Changes to a nanobody against an iron-binding zinc finger CDGSH type domain-containing protein

The surface this nanobody covered on its target, an iron-binding zinc finger CDGSH type domain-containing protein, comprised methionine-rich strands, a short helix and neighbouring loops. All structures and effects here were computed: a prediction, not an assay, decided each outcome.

Target sequence: MSVTIKVMDDGPFMVMGDFDIVDMEGRKFQFDKAQPIALCRCGKSASEPFCDGNHITMAYKSRVRA

Starting nanobody: QVQLQESGGGLVQAGGSLRLSCAASGNIGRIINMGWYRQAPGKEREFVASIDIYGVTKYADSVKGRFTISRDNAKNTVYLQMNSLKPEDTAVYYCAVIDLDLTEDFKWTLYWGQGTQVTVSS

Structure prediction before any mutation:
């Protein structure tokens, strides 16, 4: 099984697949596993590591291409 | 397309209370954030309160301790309980909703309500 991470223009990482999220001490975050999962990229979410939509309200800009 | 229906505004005496509601309907993906902004005449629209899908709330300093935001996920509805109202709270209150489209594009869209007038008389 693979995990896919889509890097959105001006937005979060969108993550699909079977994975855990752990803090730097190795403890698992508890979250609703309903896919996709949105992870903060803008650094302004009140619910880090999860996206709360603040990339919209703060007009976050970032475009990345492989 | 998400439609927002606001209700609960009106005229109230200073010190009174009102409860605003905003119900989302239509083609909803996943509502990540719901909140309220307000705009008084001649002023810029300002943030009042928000609640995200994880239950985390935020409040403007001017309303902390007086206003309480909550959401009912089964009804896709956000509420703003406004207590100890002051004339300075007089404004048009706008519901704001951030929806994540669950298609392969994962489009994030901010929707605004039409606004409901709150008038607090002294």
């Amino acid at each position: 099984m693979s995990v896919t991470i889509k890097v959105m223009d001006d937005g979060p990482f969108m993550v699909m697949g079977d994975f855990d999220i752990v803090d730097m001490e190795g403890r698992k975050f508890q979250f609703d596993k309903a896919q996709p999962i949105a992870l903060c990229r803008c650094g302004k979410s009140a619910s880090e590591p999860f996206c709360d939509g603040n990339h919209i309200t703060m007009a976050y800009k970032s475009r990345v291409r492989a | 397309q998400v439609q927002l229906q606001e209700s609960g505004g009106g005229l109230v005496q200073a010190g009174g209370s009102l409860r605003l509601s905003c119900a989302a309907s239509g083609n909803i993906g996943r509502i990540i954030n719901m909140g309220w902004y307000r705009q008084a005449p001649g002023k810029e629209r300002e943030f009042v309160a928000s609640i995200d899908i994880y239950g985390v709330t935020k409040y403007a300093d001017s309303v902390k301790g007086r206003f309480t935001i909550s959401r009912d996920n089964a009804k896709n509805t956000v509420y703003l309980q406004m207590n100890s109202l002051k004339p300075e709270d007089t404004a048009v209150y706008y519901c704001a909703v951030i929806d994540l489209d669950l298609t392969e594009d994962f489009k994030w869209t901010l929707y605004w309500g039409q606004g409901t007038q709150v008038t607090v008389s002294s």

Numbering is sequential along each chain, rather than by an antibody scheme. At the start, the binder's CDR3 laid Phe106 and Trp108 across the target's strands and helix, while CDR1 and CDR2 hydrogen-bonded to its loops. Each step changed the running best binder, and only improvements were carried forward.

In step 1, the variant with serine in place of Tyr54 and leucine in place of Phe106 was predicted to lose affinity. Tyr54 had rested on target Ser47 and Phe50, and Phe106 on the strand methionines. The variant could not be placed reliably, and losing either ring might have been responsible.

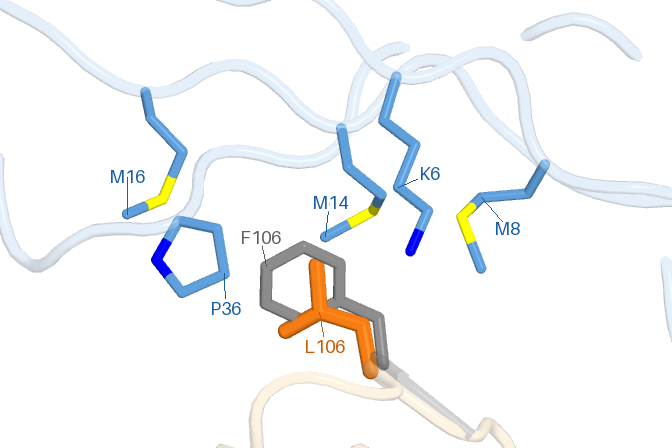
Leucine (orange) in place of Phe106 (gray), with target Met8, Met14 and Met16 in blue. The close-ups each come from a single predicted structure, whose polar contacts are dashed; a bond that most other predictions lack is treated as absent in the text.

Step 2, glutamine in place of Asp52 and glycine in place of Leu110, gave a large predicted affinity loss. The binder's aspartate had hydrogen-bonded to target Ser47, and its leucine had covered target Ile56. No dependable pose emerged, though glycine would have had no side chain to offer Ile56.

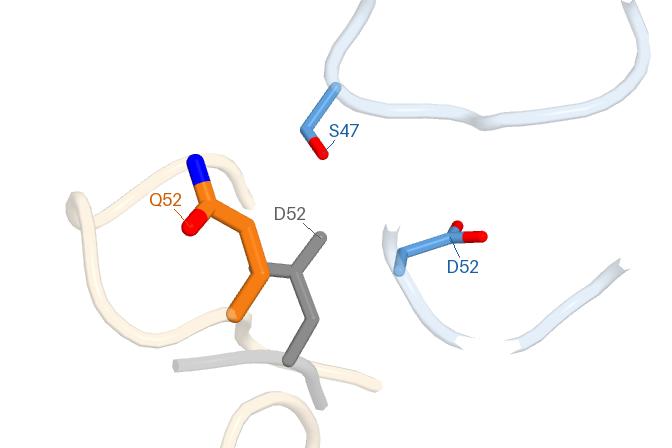
Glutamine in place of binder Asp52, beside target Ser47 and Asp52.

Step 3 brought asparagine in place of Asp52, methionine in place of Leu100 and phenylalanine in place of Trp108. Together they helped predicted binding and were kept. Asn52 retained the hydrogen bond to target Ser47 and added one to target Asp52, where two negative charges had faced each other. That relief plausibly helped, although it was not tested alone. Met100 stayed on target Met14, and Phe108 held most of the tryptophan's site, including target Pro12, Cys51 and His55.

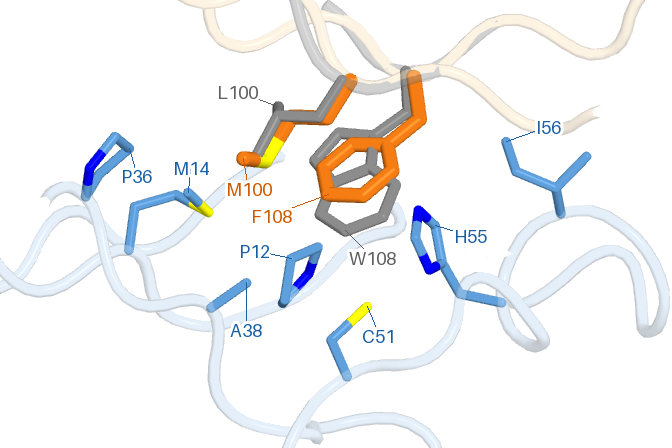
Phenylalanine in place of Trp108 and methionine in place of Leu100, with target Pro12, Met14 and His55.

With phenylalanine in place of both Tyr54 and Ile98, and threonine in place of Phe108, modelled binding in step 4 was far weaker than for the running best. The pose was uncertain. Threonine was probably too small for the ring's site, and a ring at 98 may have crowded target Gly53 and Ile56.

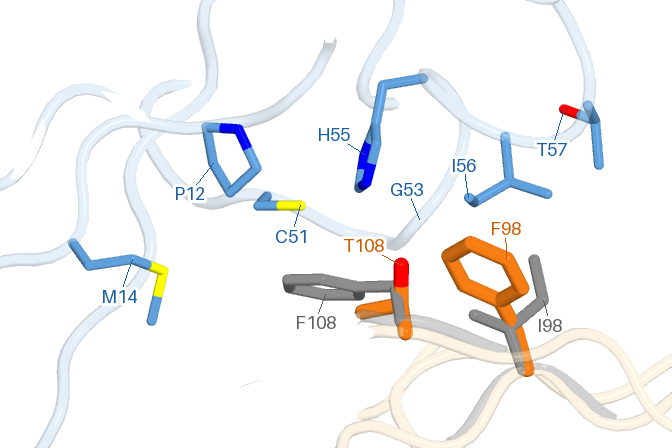
Threonine in place of Phe108 and phenylalanine in place of Ile98, laid onto the earlier pose near target Pro12, Gly53 and Ile56.

In step 5, proline in place of Glu104, tryptophan in place of Phe108 and glutamate in place of Leu110 strongly disfavoured predicted binding. No reliable complex resulted. Tryptophan had fitted before, so suspicion fell on proline constraining CDR3 or on a carboxylate meeting the target's nonpolar Ile56.

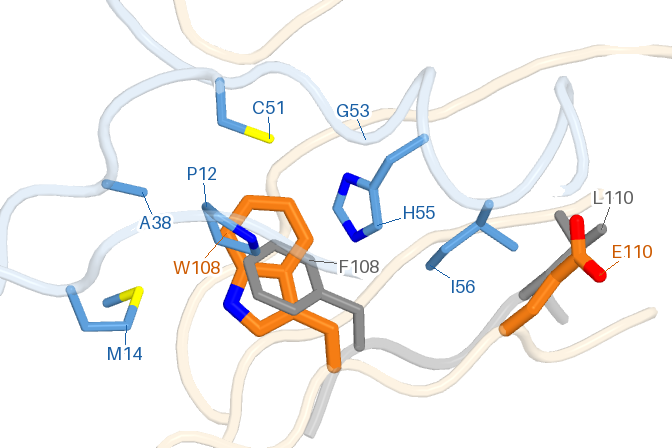
Tryptophan in place of Phe108 and glutamate in place of Leu110, near target Met14, His55 and Ile56.

The step 6 variant, with valine in place of Ile53, leucine in place of Met100 and serine in place of Thr103, was expected to keep about the affinity of the running best. Binder positions 53 and 103 had no lasting target contact before or after, and leucine's lighter touch on target Met14 apparently cost little.

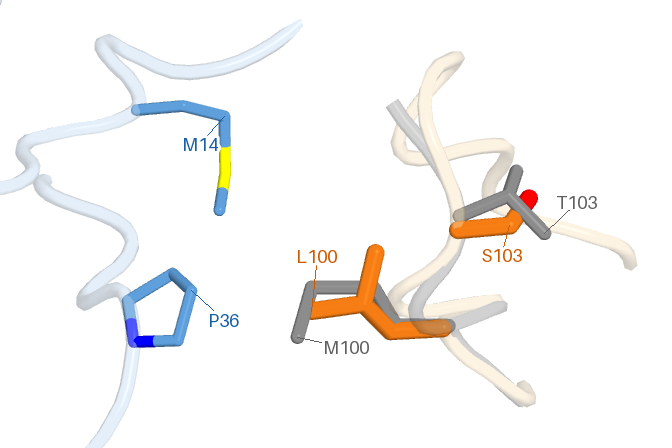
Leucine in place of Met100 and serine in place of Thr103, with target Met14 and Pro36.

In step 7, the variant with tyrosine in place of Arg30 and asparagine in place of Phe108 lost much of its predicted affinity. Arg30 had hydrogen-bonded to the backbone of target Gln35 and Pro36, and Phe108 had filled a largely nonpolar site. Either loss could have mattered, but the new geometry was unresolved.

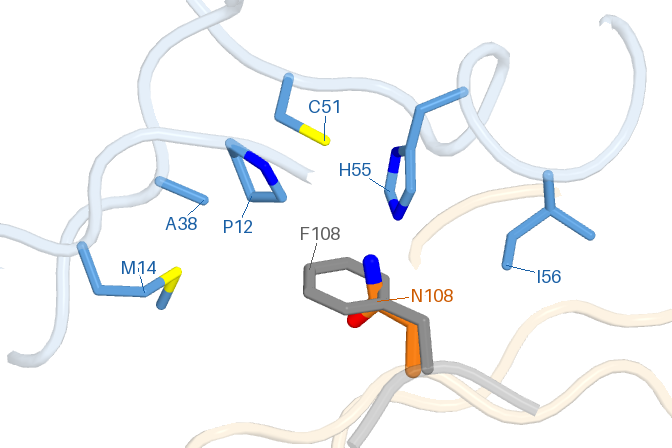
Asparagine in place of Phe108, laid onto the earlier pose among target Pro12, Cys51 and His55.

Step 8, glycine in place of Asn52, methionine in place of Tyr54 and glutamine in place of Met100, produced a large computed affinity loss. It removed the amide bonded to target Ser47 and Asp52 and the ring against target Phe50. That probably loosened CDR2, though no trustworthy pose confirmed it.

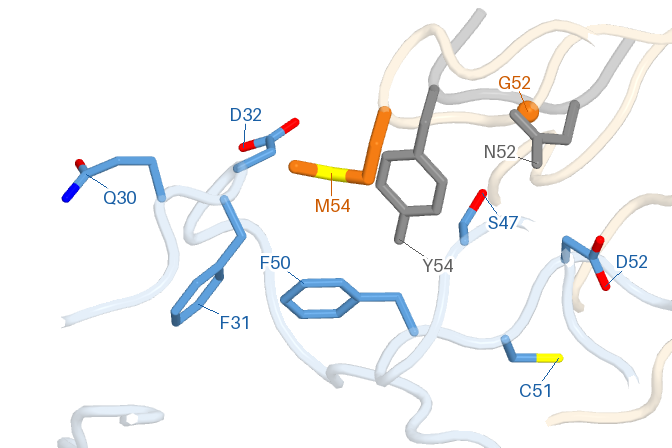
Methionine in place of Tyr54 and glycine in place of Asn52, near target Ser47, Phe50 and Asp52.

Step 9 brought glutamine in place of Asn33 and arginine in place of Leu110. The pair helped predicted binding and was carried forward. The longer amide kept the hydrogen bond to the backbone of target Asp52 and also reached target Asn54. Arginine still lay against target Ile56, presumably through its hydrocarbon stem.

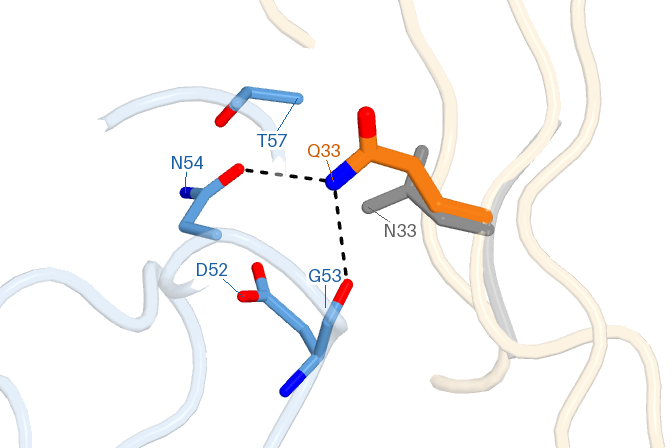
Glutamine in place of Asn33, with target Asp52 and Asn54.

With valine in place of Ile98, serine in place of Met100 and leucine in place of Phe108, modelled binding in step 10 was far weaker than for the running best. Side chains that had covered target Met14, Gly53 and Ile56 all shrank. Too little nonpolar bulk was a likely cause, although the binder's placement was uncertain.

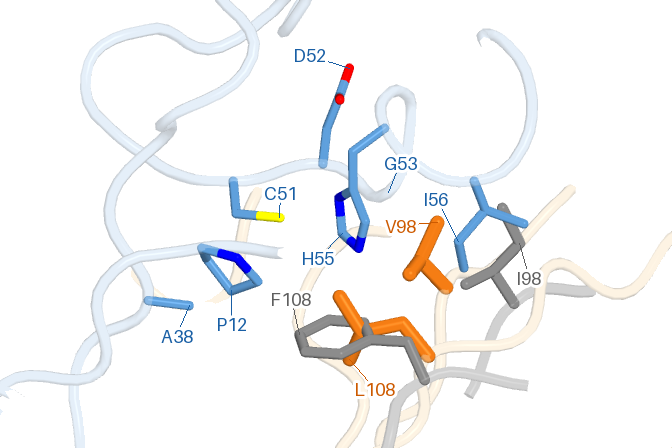
Leucine in place of Phe108 and valine in place of Ile98, near target Pro12, Gly53 and Ile56.

In step 11, methionine in place of Ile32 and glutamate in place of Lys58 favoured predicted binding, and both were kept. Position 32 stayed on target Asp52 but left Gly53, which binder Phe108 picked up while leaving target Met14. Position 58 only grazed target Ala46 and Asn54 either way. These contacts did not explain the gain.

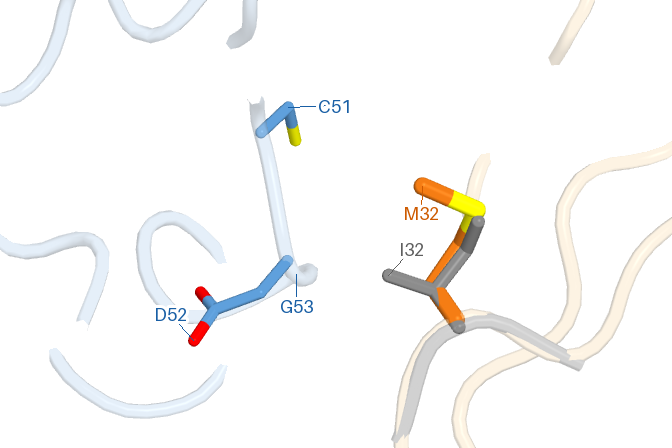
Methionine in place of Ile32, beside target Cys51, Asp52 and Gly53.

The step 12 variant, with leucine in place of Gln33 and asparagine in place of Tyr54, was expected to lose affinity for the target. Leucine gave up the hydrogen bonds to target Asp52 and Asn54. The new asparagine bonded to target Ser47 but no longer covered Phe50, and that bond evidently did not offset the losses.

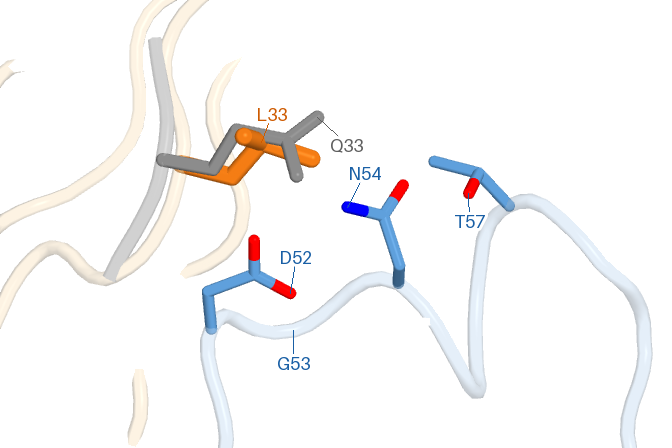
Leucine in place of Gln33, with target Asp52, Asn54 and Thr57.

In step 13, the variant with phenylalanine in place of Met32 and leucine in place of Met100 roughly kept its predicted affinity. The ring added contact with target Ala38 and Cys51, while leucine only brushed target Met14. Wider contact at 32 brought no clear benefit.

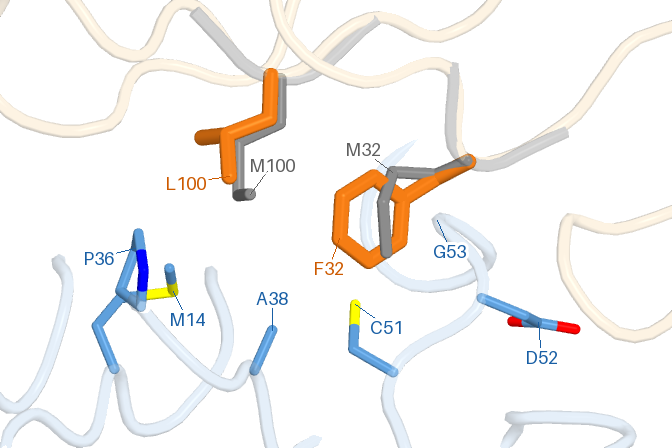
Phenylalanine in place of Met32 and leucine in place of Met100, with target Met14, Ala38 and Cys51.

Step 14, lysine in place of Arg30, asparagine in place of Tyr54 and alanine in place of Met100, gave a large predicted affinity loss. Lysine, lacking arginine's broad array of donors, lost the backbone hydrogen bonds to target Ala34, Gln35 and Pro36. Asparagine again left target Phe50, and alanine fell short of target Met14.

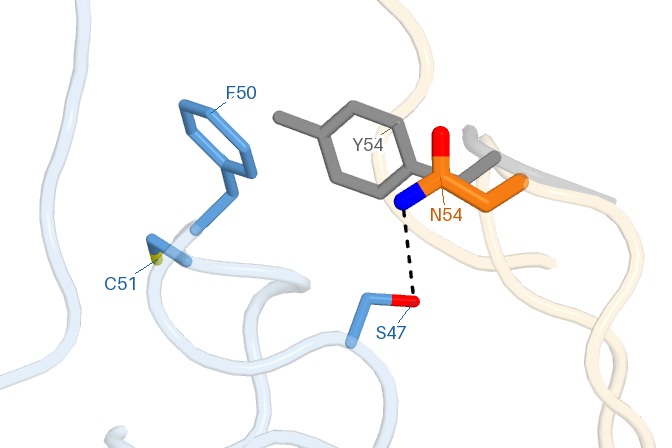
Asparagine in place of Tyr54, beside target Ser47 and Phe50.

Step 15 brought asparagine in place of both Gln33 and Glu58, and threonine in place of Ile98. These hurt predicted binding badly. The shorter amide at 33 no longer bonded to target Asn54, and the smaller, more polar threonine scarcely reached target Gly53 and Ile56. Position 58 remained peripheral.

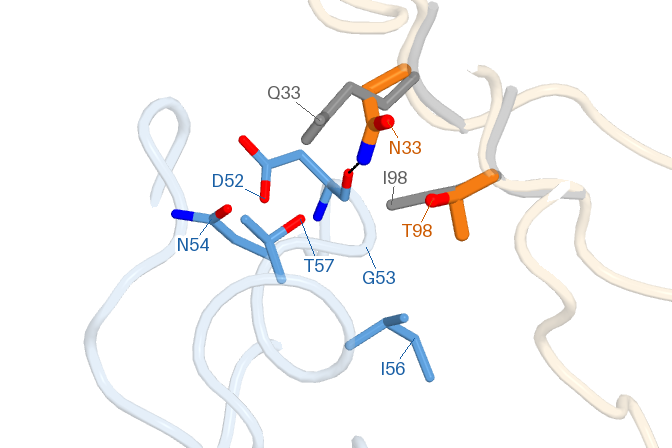
Asparagine in place of Gln33 and threonine in place of Ile98, with target Gly53, Asn54 and Ile56.

With lysine in place of both Tyr54 and Glu58, and alanine in place of Ile98, computed binding in step 16 was far weaker than for the running best. No convincing pose was found. Lys58 had been tolerated earlier, so lost packing against target Phe50 and Ile56 seemed the likelier main cause.

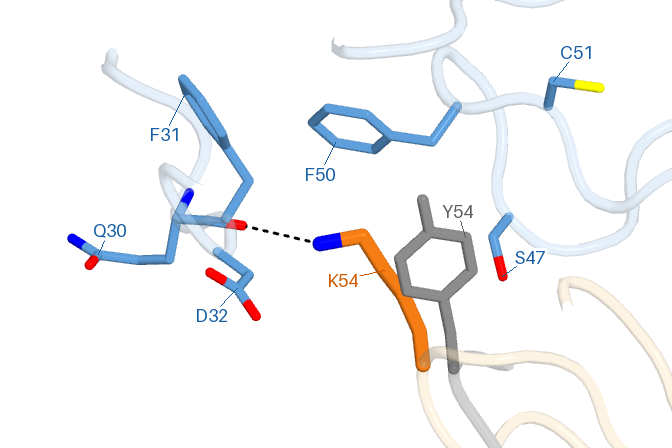
Lysine in place of Tyr54, near target Asp32, Ser47 and Phe50.

In step 17, arginine in place of Asn52 and aspartate in place of Arg110 strongly disfavoured predicted binding. Arg52 formed a salt bridge with target Asp52 but lost the hydrogen bond to target Ser47. Asp110 still touched target Ile56, where a short, charged side chain was probably a poor match.

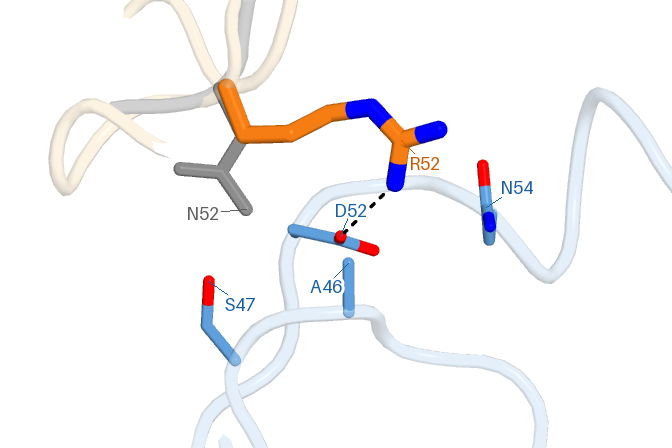
Arginine in place of Asn52, with target Ala46, Ser47 and Asp52.

The step 18 variant, with leucine in place of Asp105 and tryptophan in place of Phe106, was expected to roughly match the affinity of the running best. Position 105 stayed marginal. Tryptophan kept target Met14 and Pro36 and added Lys6 and Met16, without evident advantage.

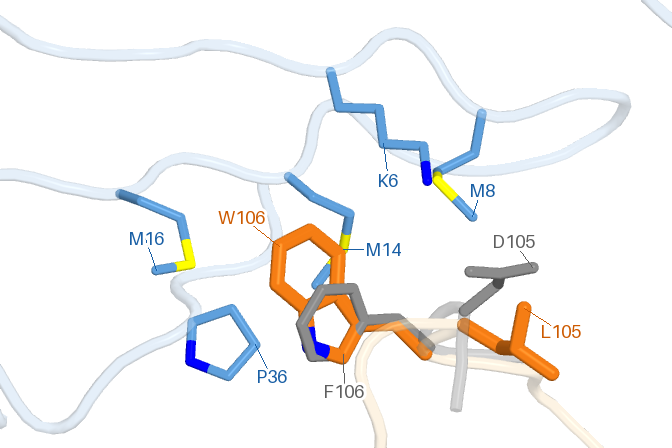
Tryptophan in place of Phe106 and leucine in place of Asp105, with target Lys6, Met14, Met16 and Pro36.

The overall best was the step 11 design, predicted to bind far better than the start. It carried Met32, Gln33, Asn52, Glu58, Met100, Phe108 and Arg110.

Final nanobody: QVQLQESGGGLVQAGGSLRLSCAASGNIGRIMQMGWYRQAPGKEREFVASINIYGVTEYADSVKGRFTISRDNAKNTVYLQMNSLKPEDTAVYYCAVIDMDLTEDFKFTRYWGQGTQVTVSS

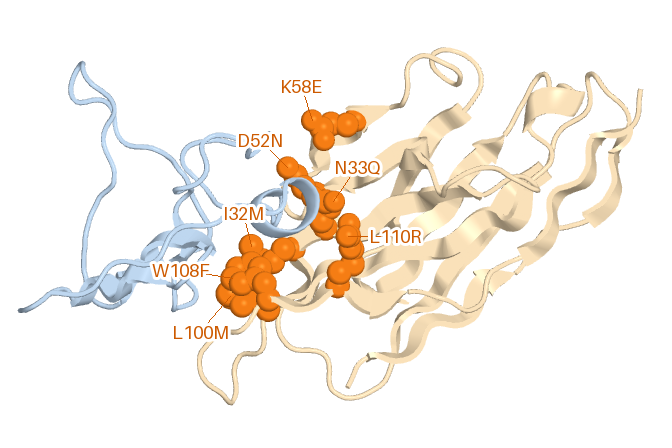
The final complex, with the target pale blue, the binder pale orange and side chains that differ from the start as orange spheres.

Against the target's loops and the start of its helix, the predictions favoured hydrogen-bond donors on the binder: arginine at 30 for exposed backbone, glutamine at 33 to reach Asn54, and a neutral amide at 52 for Ser47 and Asp52. For packing, they favoured aromatic rings at binder positions 54, 106 and 108, isoleucine at 98, methionine or leucine at 100, and methionine or phenylalanine at 32. Position 110 suited a side chain with enough hydrocarbon to cover target Ile56. Designs with an acid at 110, or small or polar residues at 98, 100 or 108, were predicted to fare poorly, although every such preference was inferred from changes made in combination.